# Mutating an antibody Fv against a bacterial metallo-beta-lactamase domain-containing protein

Target: MLSIKPIKALSDNYIWLVTTNEGSIVIDPGESKQIIDLVKSNEIDLEGILITHHHYDHTNGIEEILKYKKVEVFGPKK

Starting Fv, with heavy (H:) and light (L:) chains each numbered sequentially: VH: EVQLVESGGGLVQPGGSLRLSCEASEITLRKYLMNWVRQAPGKGLEWVSIIYRRGQTNYADSVKGRFTISRDNSKNTMYLQMNSLRAEDTAVYYCARDDDYPGIEFWGQGTLVTVSS VL: QSVLTQPPSVSAAPGQKVTISCSGSSSNIEDNDVSWYQQLPGTAPKLLIYDDDKRLSGIPDRFSGSKSGTSATLGITGLQTGDEADYYCGTFLVKLRKYVFGGGTKLTVL

A model of the two together, with the target as the first chain:
């Protein structure tokens, strides 16, 4: 089963949550709070973070999520 | 009860190789990050390596290129392949389960590696 | 040399209070969560404090942690002879994806 859900960030960006039987991947999290809350409540099993943009400076949510749960980060090398 | 049991330590000459094993009971290693941490006799703790749930790894600069961490989920076992061993690698090696938050809560009892002529 | 600096040793009498410092930088202590570990002689390390100031379940409240700027502190009150151990600060550097530990502090209860 595949589920794809948008989460509206306060910065007018969307954070995409992709969920499968193996867990959830969050895409381009510019903010962390909603994702961390979902992990704390066991509503998702976070398995990774996917970065699709080269402009990393607007994705500070990644570091806050990783402080809470250390998951693999995938994306362009630079 | 959760147990992490290291094995494979011993005496080896400089330039030699050893493979350490860490077998877990009562838990499924795939669900956790796992670390190797070492402690030279009479010295402090030194982080060595981490393996993530999906297989990404990282290493301390002092061992990068010589050590390889790996995991066999079917055997519920983590490994540390140590090549090109040096005297400075002499230490007790701990495997340690990383629970994200709060961190490294569970440690094995360690296995001694001695690198000496 | 560790990037996290601890005093090599501290001592105090039973019943007294001791503090153990861990000095670092913005990139380690300030920007990341600090943990404290106790290592009794001949044993593996044991996690005491995480997230700068939170006690792990089962750890007595006479153990406490704090952080200010680039420095972290472990406090132990009501010292007991069983507290005699080596103590390490540690942190996971989120940006570098690696742990670092302090050099350790030997606590002697006299």
């Amino acid at each position: 089963m595949l589920s794809i859900k948008p989460i509206k960030a306060l910065s007018d960006n969307y954070i995409w949550l992709v969920t499968t039987n193996e867990g959830s991947i969050v895409i381009d999290p510019g903010e962390s709070k909603q994702i961390i809350d979902l992990v704390k409540s066991n509503e998702i099993d976070l398995e990774g973070i996917l970065i699709t943009h080269h402009h990393y400076d607007h994705t500070n949510g990644i570091e806050e999520i990783l402080k809470y749960k250390k998951v693999e980060v995938f994306g362009p090398k630079k | 009860e959760v147990q992490l049991v290291e094995s494979g330590g011993g005496l080896v000459q400089p330039g030699g190789s050893l493979r350490l094993s860490c077998e877990a009971s009562e838990i499924t290693l795939r669900k956790y990050l796992m670390n190797w941490v070492r402690q030279a006799p009479g010295k402090g703790l030194e982080w060595v390596s981490i393996i993530y749930r999906r297989g990404q790894t990282n290493y301390a600069d002092s061992v990068k290129g010589r050590f390889t961490i790996s995991r066999d989920n079917s055997k519920n076992t983590m490994y540390l392949q140590m090549n090109s061993l040096r005297a400075e690698d002499t230490a007790v090696y701990y495997c340690a389960r990383d629970d994200d938050y709060p961190g490294i809560e569970f440690w094995g009892q360690g296995t001694l590696v001695t690198v000496s002529s | 040399q560790s990037v996290l600096t601890q005093p090599p040793s501290v001592s105090a009498a039973p019943g007294q209070k001791v503090t153990i410092s861990c000095s670092g930088s913005s990139s380690n202590i300030e920007d990341n969560d600090v943990s404290w570990y106790q290592q009794l002689p001949g044993t593996a390390p044991k996690l005491l404090i995480y997230d700068d100031d939170k006690r792990l379940s089962g750890i007595p409240d006479r153990f406490s942690g704090s952080k200010s700027g680039t420095s972290a502190t472990l406090g132990i009150t009501g010292l007991q002879t069983g507290d005699e151990a080596d103590y390490y600060c540690g942190t996971f550097l989120v940006k570098l994806r690696k742990y670092v530990f302090g050099g350790g502090t030997k606590l002697t209860v006299l």

All structures and binding effects here are computed, not measured.

## Trial 1: H:R30Q/H:Q56V/L:R97L

With H:R30Q/H:Q56V/L:R97L, binding would probably be badly compromised. Originally, H:Q56 in CDR-H2 rests against target E72, L:R97 grazes V71 and V73, and H:R30 has no stable partner. The variant cannot be placed reliably, and these modest contacts don't explain why. The starting design stays the baseline.

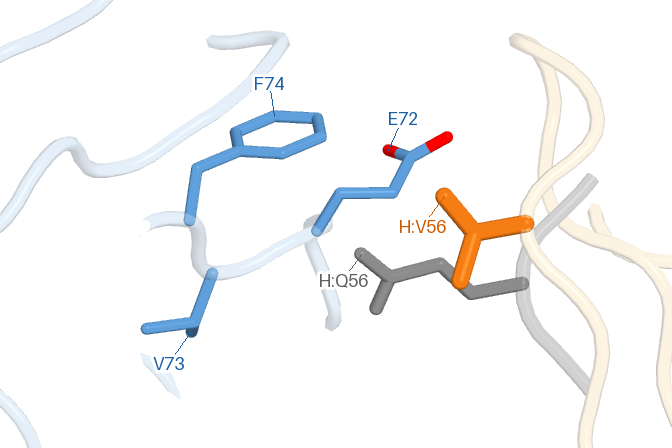
H:Q56V near target E72, V73 and F74, with the old side chain gray, the new one orange and target residues blue. These views use one predicted model apiece and draw its polar contacts as dashes; the text goes by what most predictions agree on, which may be fewer bonds.

## Trial 2: H:D100Q/L:F92N

H:D100Q/L:F92N gives a much worse predicted binder. In the baseline, H:D100 in CDR-H3 touches target K69 and hydrogen-bonds to the K70 backbone, while L:F92 in CDR-L3 lies against K70. No dependable complex emerges, perhaps because both mutations disturb the surroundings of that lysine.

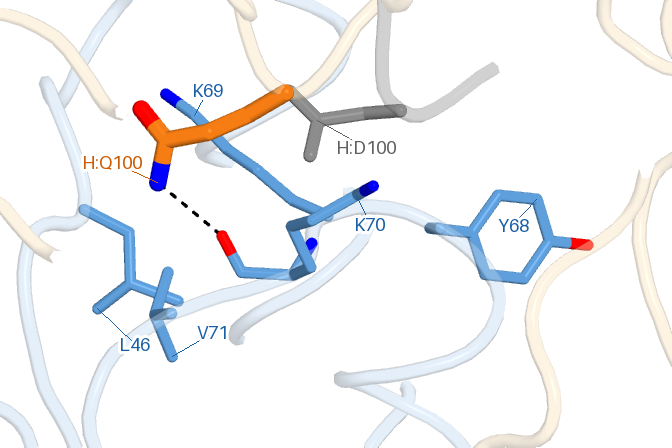
H:D100Q beside target Y68, K69 and K70.

## Trial 3: H:L33T/L:F92P

Set against the baseline, H:L33T/L:F92P has far inferior modelled binding. H:L33 in CDR-H1 and L:F92 both flank target K70, and the variant has no convincing binding mode. Lysine has a long hydrocarbon stem, which smaller side chains may cover poorly.

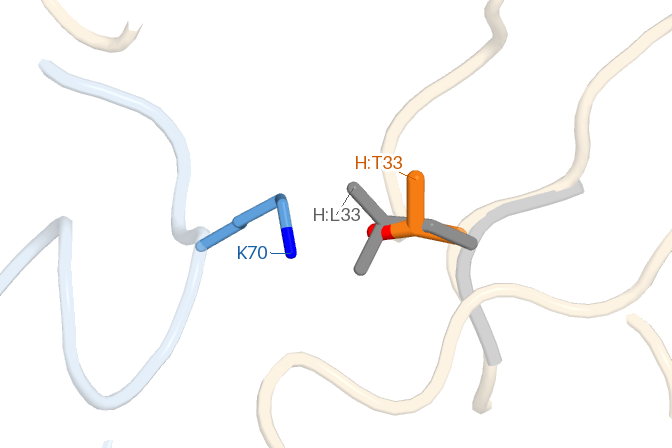
H:L33T at target K70, with the variant overlaid on the earlier pose.

## Trial 4: H:G55A/H:D100S

H:G55A/H:D100S is predicted to benefit binding and becomes the baseline. H:A55 keeps glycine's backbone hydrogen bond to target E72. H:S100 loses the bond made by aspartate's main chain but still hydrogen-bonds to the K70 backbone, nestling against K69 and K70.

Nearby, H:R53 leaves the K70 backbone for the E22 backbone and a salt bridge with D45, and H:R30 replaces H:R54 as E22's charge partner. This rearrangement may contribute, though neither mutation is tested alone.

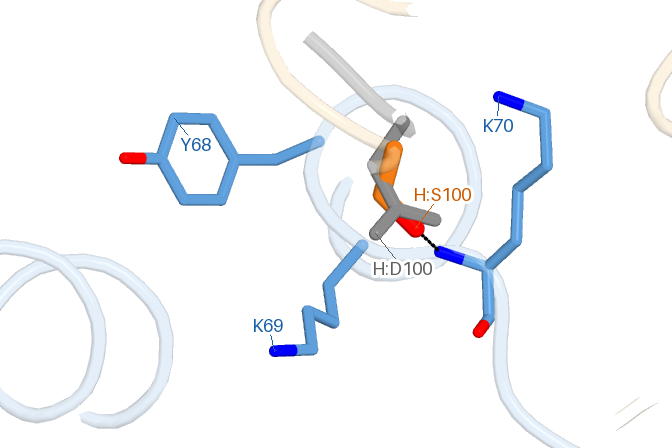
H:D100S beside target Y68, K69 and K70.

## Trial 5: H:R53K/L:Y99R

The computed consequence of H:R53K/L:Y99R is a large loss in binding. Baseline H:R53 engages target E22, D45 and E47, while L:Y99 in CDR-L3 touches and hydrogen-bonds to K70. The variant finds no trustworthy placement. Arginine at L:99 would put a positive charge beside that lysine, a plausible source of trouble.

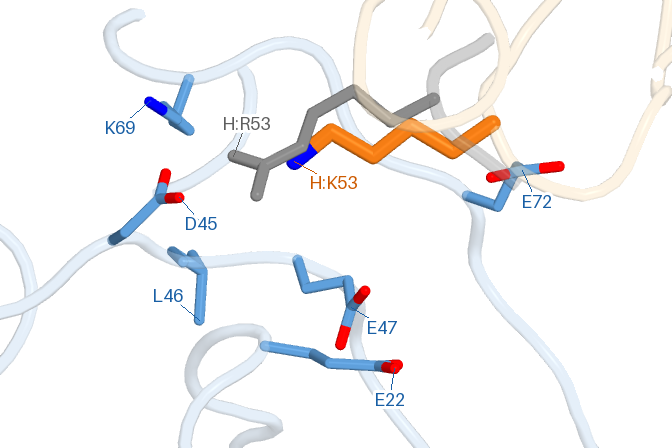
H:R53K among target E22, D45, E47 and K69.

## Trial 6: H:R53K/L:D31S

H:R53K/L:D31S would probably compromise binding. L:S31 preserves the backbone hydrogen bond to target K67. H:K53 gives up arginine's links to E22 and D45, pairing with E47 and bonding to E72 through its backbone. The salt bridges from H:R30 to E22 and H:R54 to E47 also disappear. Arginine's broad guanidinium group may organize this acidic patch better than lysine's single amine.

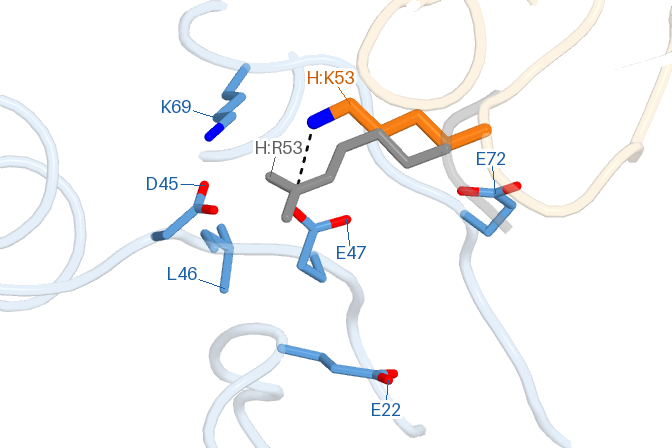
H:R53K with target E22, D45, E47 and E72.

## Trial 7: H:E105R/L:D33I

H:E105R/L:D33I yields a better predicted binder and is carried forward. H:105 has no lasting target contact in either form. In CDR-L1, L:D33 only brushes target K67, whereas L:I33 sits against both K67 and Y68, plausibly suiting the lysine stem and aromatic ring.

Target K40 gains contact with H:Y101 and a salt bridge with L:D51, while H:A55 loses its E72 bond and H:D98 fits less closely against K70. The contacts point toward the isoleucine, but the charge reversal could also matter.

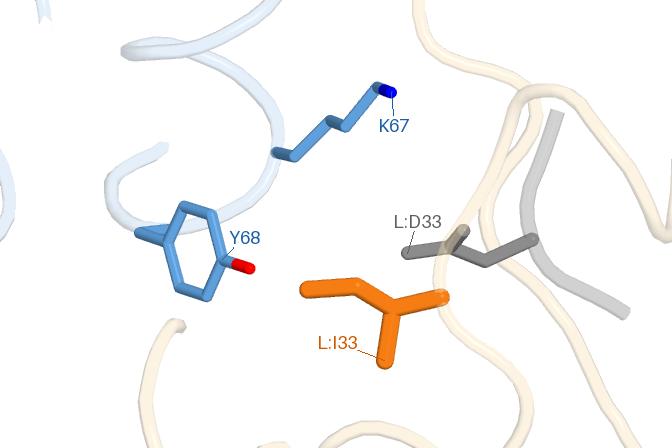
L:D33I against target K67 and Y68.

## Trial 8: H:Q56K/H:I104L/L:D31R

H:Q56K/H:I104L/L:D31R shows superior modelled binding and becomes the baseline. L:R31 retains the backbone bond to target K67 and adds a salt bridge with helical E63, which aspartate could not form. H:K56 lies against E72 as glutamine did, H:104 still has no stable target contact, and H:D98 closes back onto K70. Better charge matching is a reasonable explanation for the set as a whole.

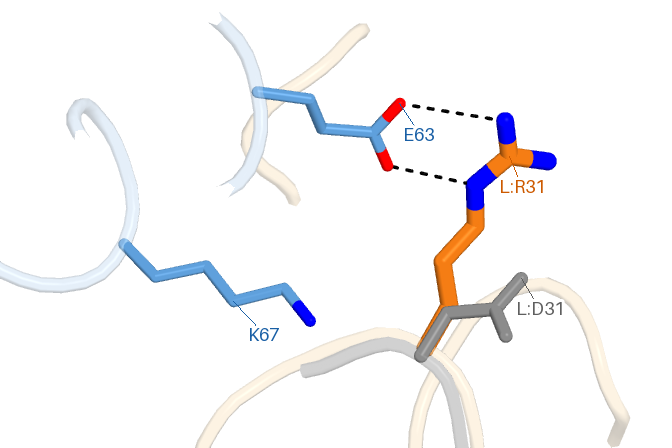
L:D31R with target E63 and K67.

## Trial 9: H:R30I/H:L33N/H:R54Y

H:R30I/H:L33N/H:R54Y is predicted to be strongly detrimental. H:I30 abandons the salt bridge with target E22, and H:Y54 replaces the one with E47 by a hydrogen bond and surface contact. H:N33 trades leucine's nonpolar contact with K70 for a bond to its backbone. L:D51 also loses its hydrogen bond to Y68. The new polar contacts apparently cannot repay the lost charge pairs and packing.

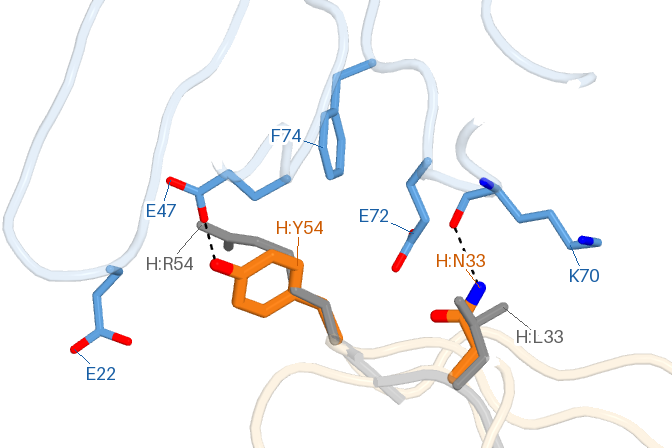
H:R54Y and H:L33N near target E22, E47 and K70.

## Trial 10: H:R53S/H:R54M

For H:R53S/H:R54M, the calculation indicates a loss in binding. The arginines tie CDR-H2 to target E22, D45 and E47, whereas H:S53 merely skims E47 and H:M54 hardly reaches E72. H:K31 picks up E47 and the E22 backbone, but that seems insufficient to replace the positive charges facing this acidic patch.

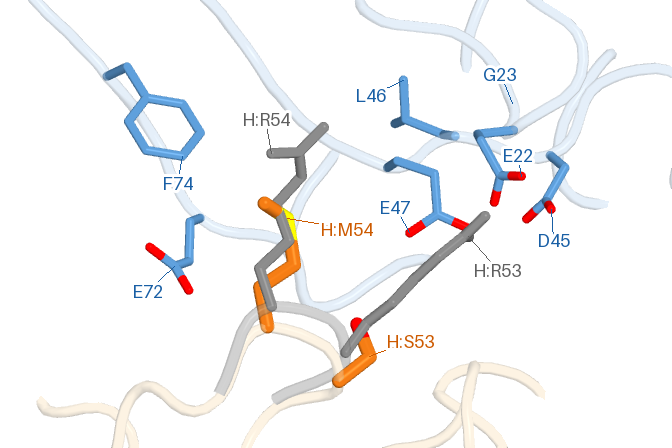
H:R53S/H:R54M near target E22, D45, E47 and E72.

## Trial 11: H:Y101H/L:Y99S

Introducing H:Y101H/L:Y99S would probably weaken binding. H:H101 still meets target K40 and Y68, but L:S99 loses tyrosine's hydrogen bond and packing with K70, presumably being too short. L:D51 also lets go of K40 and Y68, so the cost may be spread over both sites.

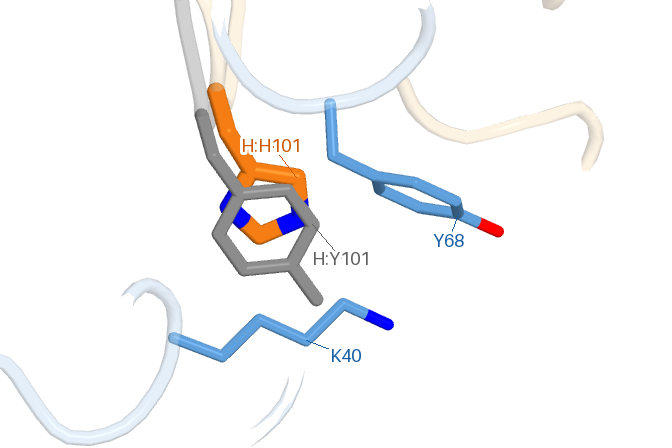
H:Y101H beside target K40 and Y68.

## Trial 12: H:D98E/H:S100Y

H:D98E/H:S100Y makes a worse predicted binder. H:E98 in CDR-H3 preserves aspartate's salt bridge with target K70. H:Y100, however, leaves serine's place at K69 and the K70 backbone for K40 and N42. H:R54 gains contacts with E72 and F74, but H:Y101 loses K40 and H:K31 loses D45. Tyrosine may be too bulky for serine's spot.

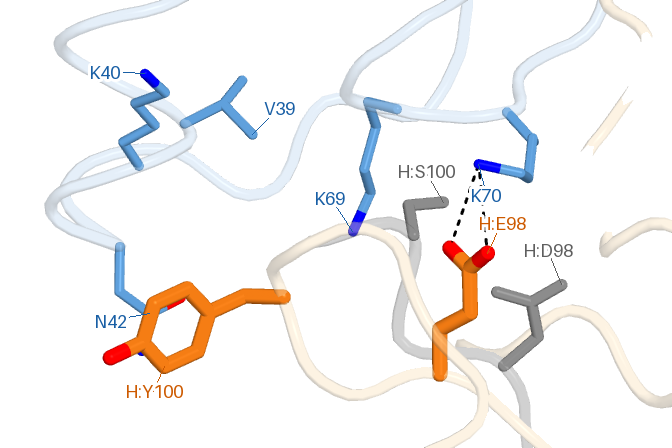
H:S100Y/H:D98E near target K40, N42, K69 and K70, with the old binder overlaid on the new pose.

## Trial 13: H:D98N/L:R31Y

Compared with the baseline, H:D98N/L:R31Y is far inferior in computed binding. The mutations remove the charges that pair H:D98 with target K70 and L:R31 with E63, and no reliable complex is found. Asparagine nearly matches aspartate in shape, so charge may be what counts at H:98, although the tyrosine could share the blame.

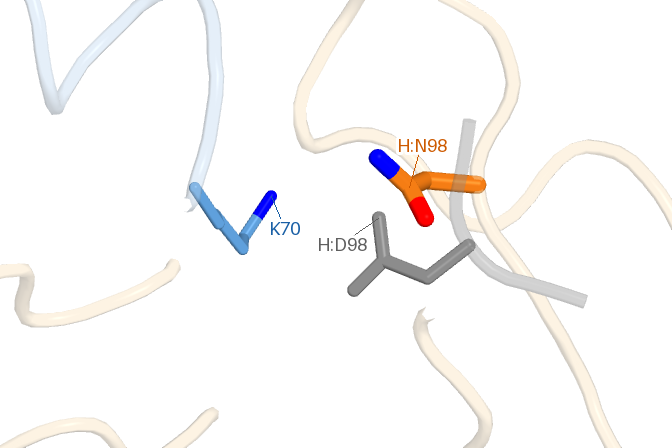
H:D98N at target K70, with the variant overlaid on the earlier pose.

## Trial 14: L:N32F/L:D51F

L:N32F/L:D51F is expected to be detrimental to binding. L:32 makes no persistent contact either way. In CDR-L2, L:F51 still touches target K40 and Y68 but cannot form aspartate's salt bridge or hydrogen bond. The Fv shifts: H:R53 pairs with E47 and H:S100 bonds further with K70, while H:R30 loses E22, H:K31 loses D45 and H:Y52 loses K70. Nonpolar contact looks like a poor substitute at L:51.

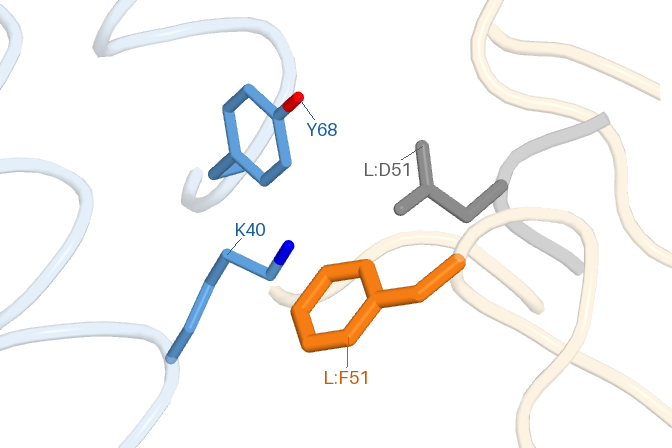
L:D51F beside target K40 and Y68.

## Trial 15: H:S100D/L:R31K/L:K95R

H:S100D/L:R31K/L:K95R brings a predicted loss in binding. H:D100 makes the same contacts as serine. L:K31 keeps the backbone bond to target K67 but loses the E63 salt bridge, which L:R95 takes over. H:R30 and H:R53 both release E22, and H:R53 returns to the K70 backbone. This partly reverses the rearrangement in trial 4, suggesting that H:100 influences the neighboring loops indirectly.

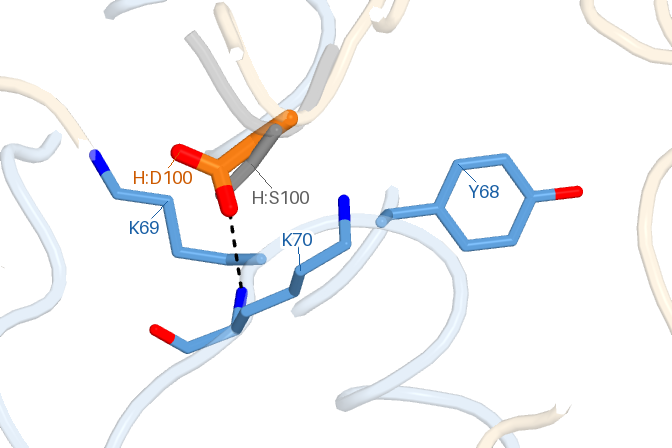
H:S100D beside target Y68, K69 and K70.

## The final design

The best design comes from trial 8 and carries H:G55A/H:Q56K/H:D100S/H:I104L/H:E105R and L:D31R/L:D33I. Its predicted binding is far better than the starting Fv's, with moderate confidence in the interface.

Final sequence: VH: EVQLVESGGGLVQPGGSLRLSCEASEITLRKYLMNWVRQAPGKGLEWVSIIYRRAKTNYADSVKGRFTISRDNSKNTMYLQMNSLRAEDTAVYYCARDDSYPGLRFWGQGTLVTVSS VL: QSVLTQPPSVSAAPGQKVTISCSGSSSNIERNIVSWYQQLPGTAPKLLIYDDDKRLSGIPDRFSGSKSGTSATLGITGLQTGDEADYYCGTFLVKLRKYVFGGGTKLTVL

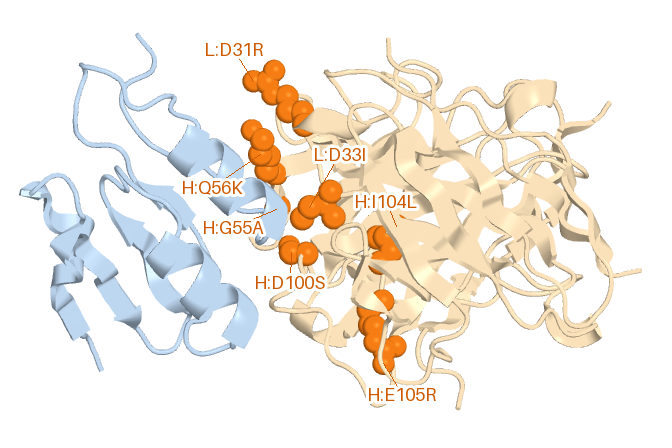
The final complex, with the target pale blue, the binder pale orange and mutated side chains as orange spheres.

## What this target wants from a binder

Mutations were always made in groups, so individual preferences are inferred. The predictions favor enclosing target K70 with an acid at H:98, hydrophobic or aromatic side chains at H:33, H:52 and L:92, and a hydrogen-bonding tyrosine at L:99. A small serine at H:100 suits the adjoining backbone.

Across the acidic patch of target E22, D45 and E47, they favor arginines at H:30, H:53 and H:54, supported by H:K31. Along the helix, they favor arginine at L:31 for E63, isoleucine at L:33 for K67 and Y68, and L:V94 against L66 and K67. Target K40 and Y68 are served by L:D51 and H:Y101.

The changes to avoid, on these predictions, are neutralizing the charge partners, swapping arginine for lysine at H:53, putting bulk at H:100, and shrinking the nonpolar walls around K70 or adding positive charge beside it.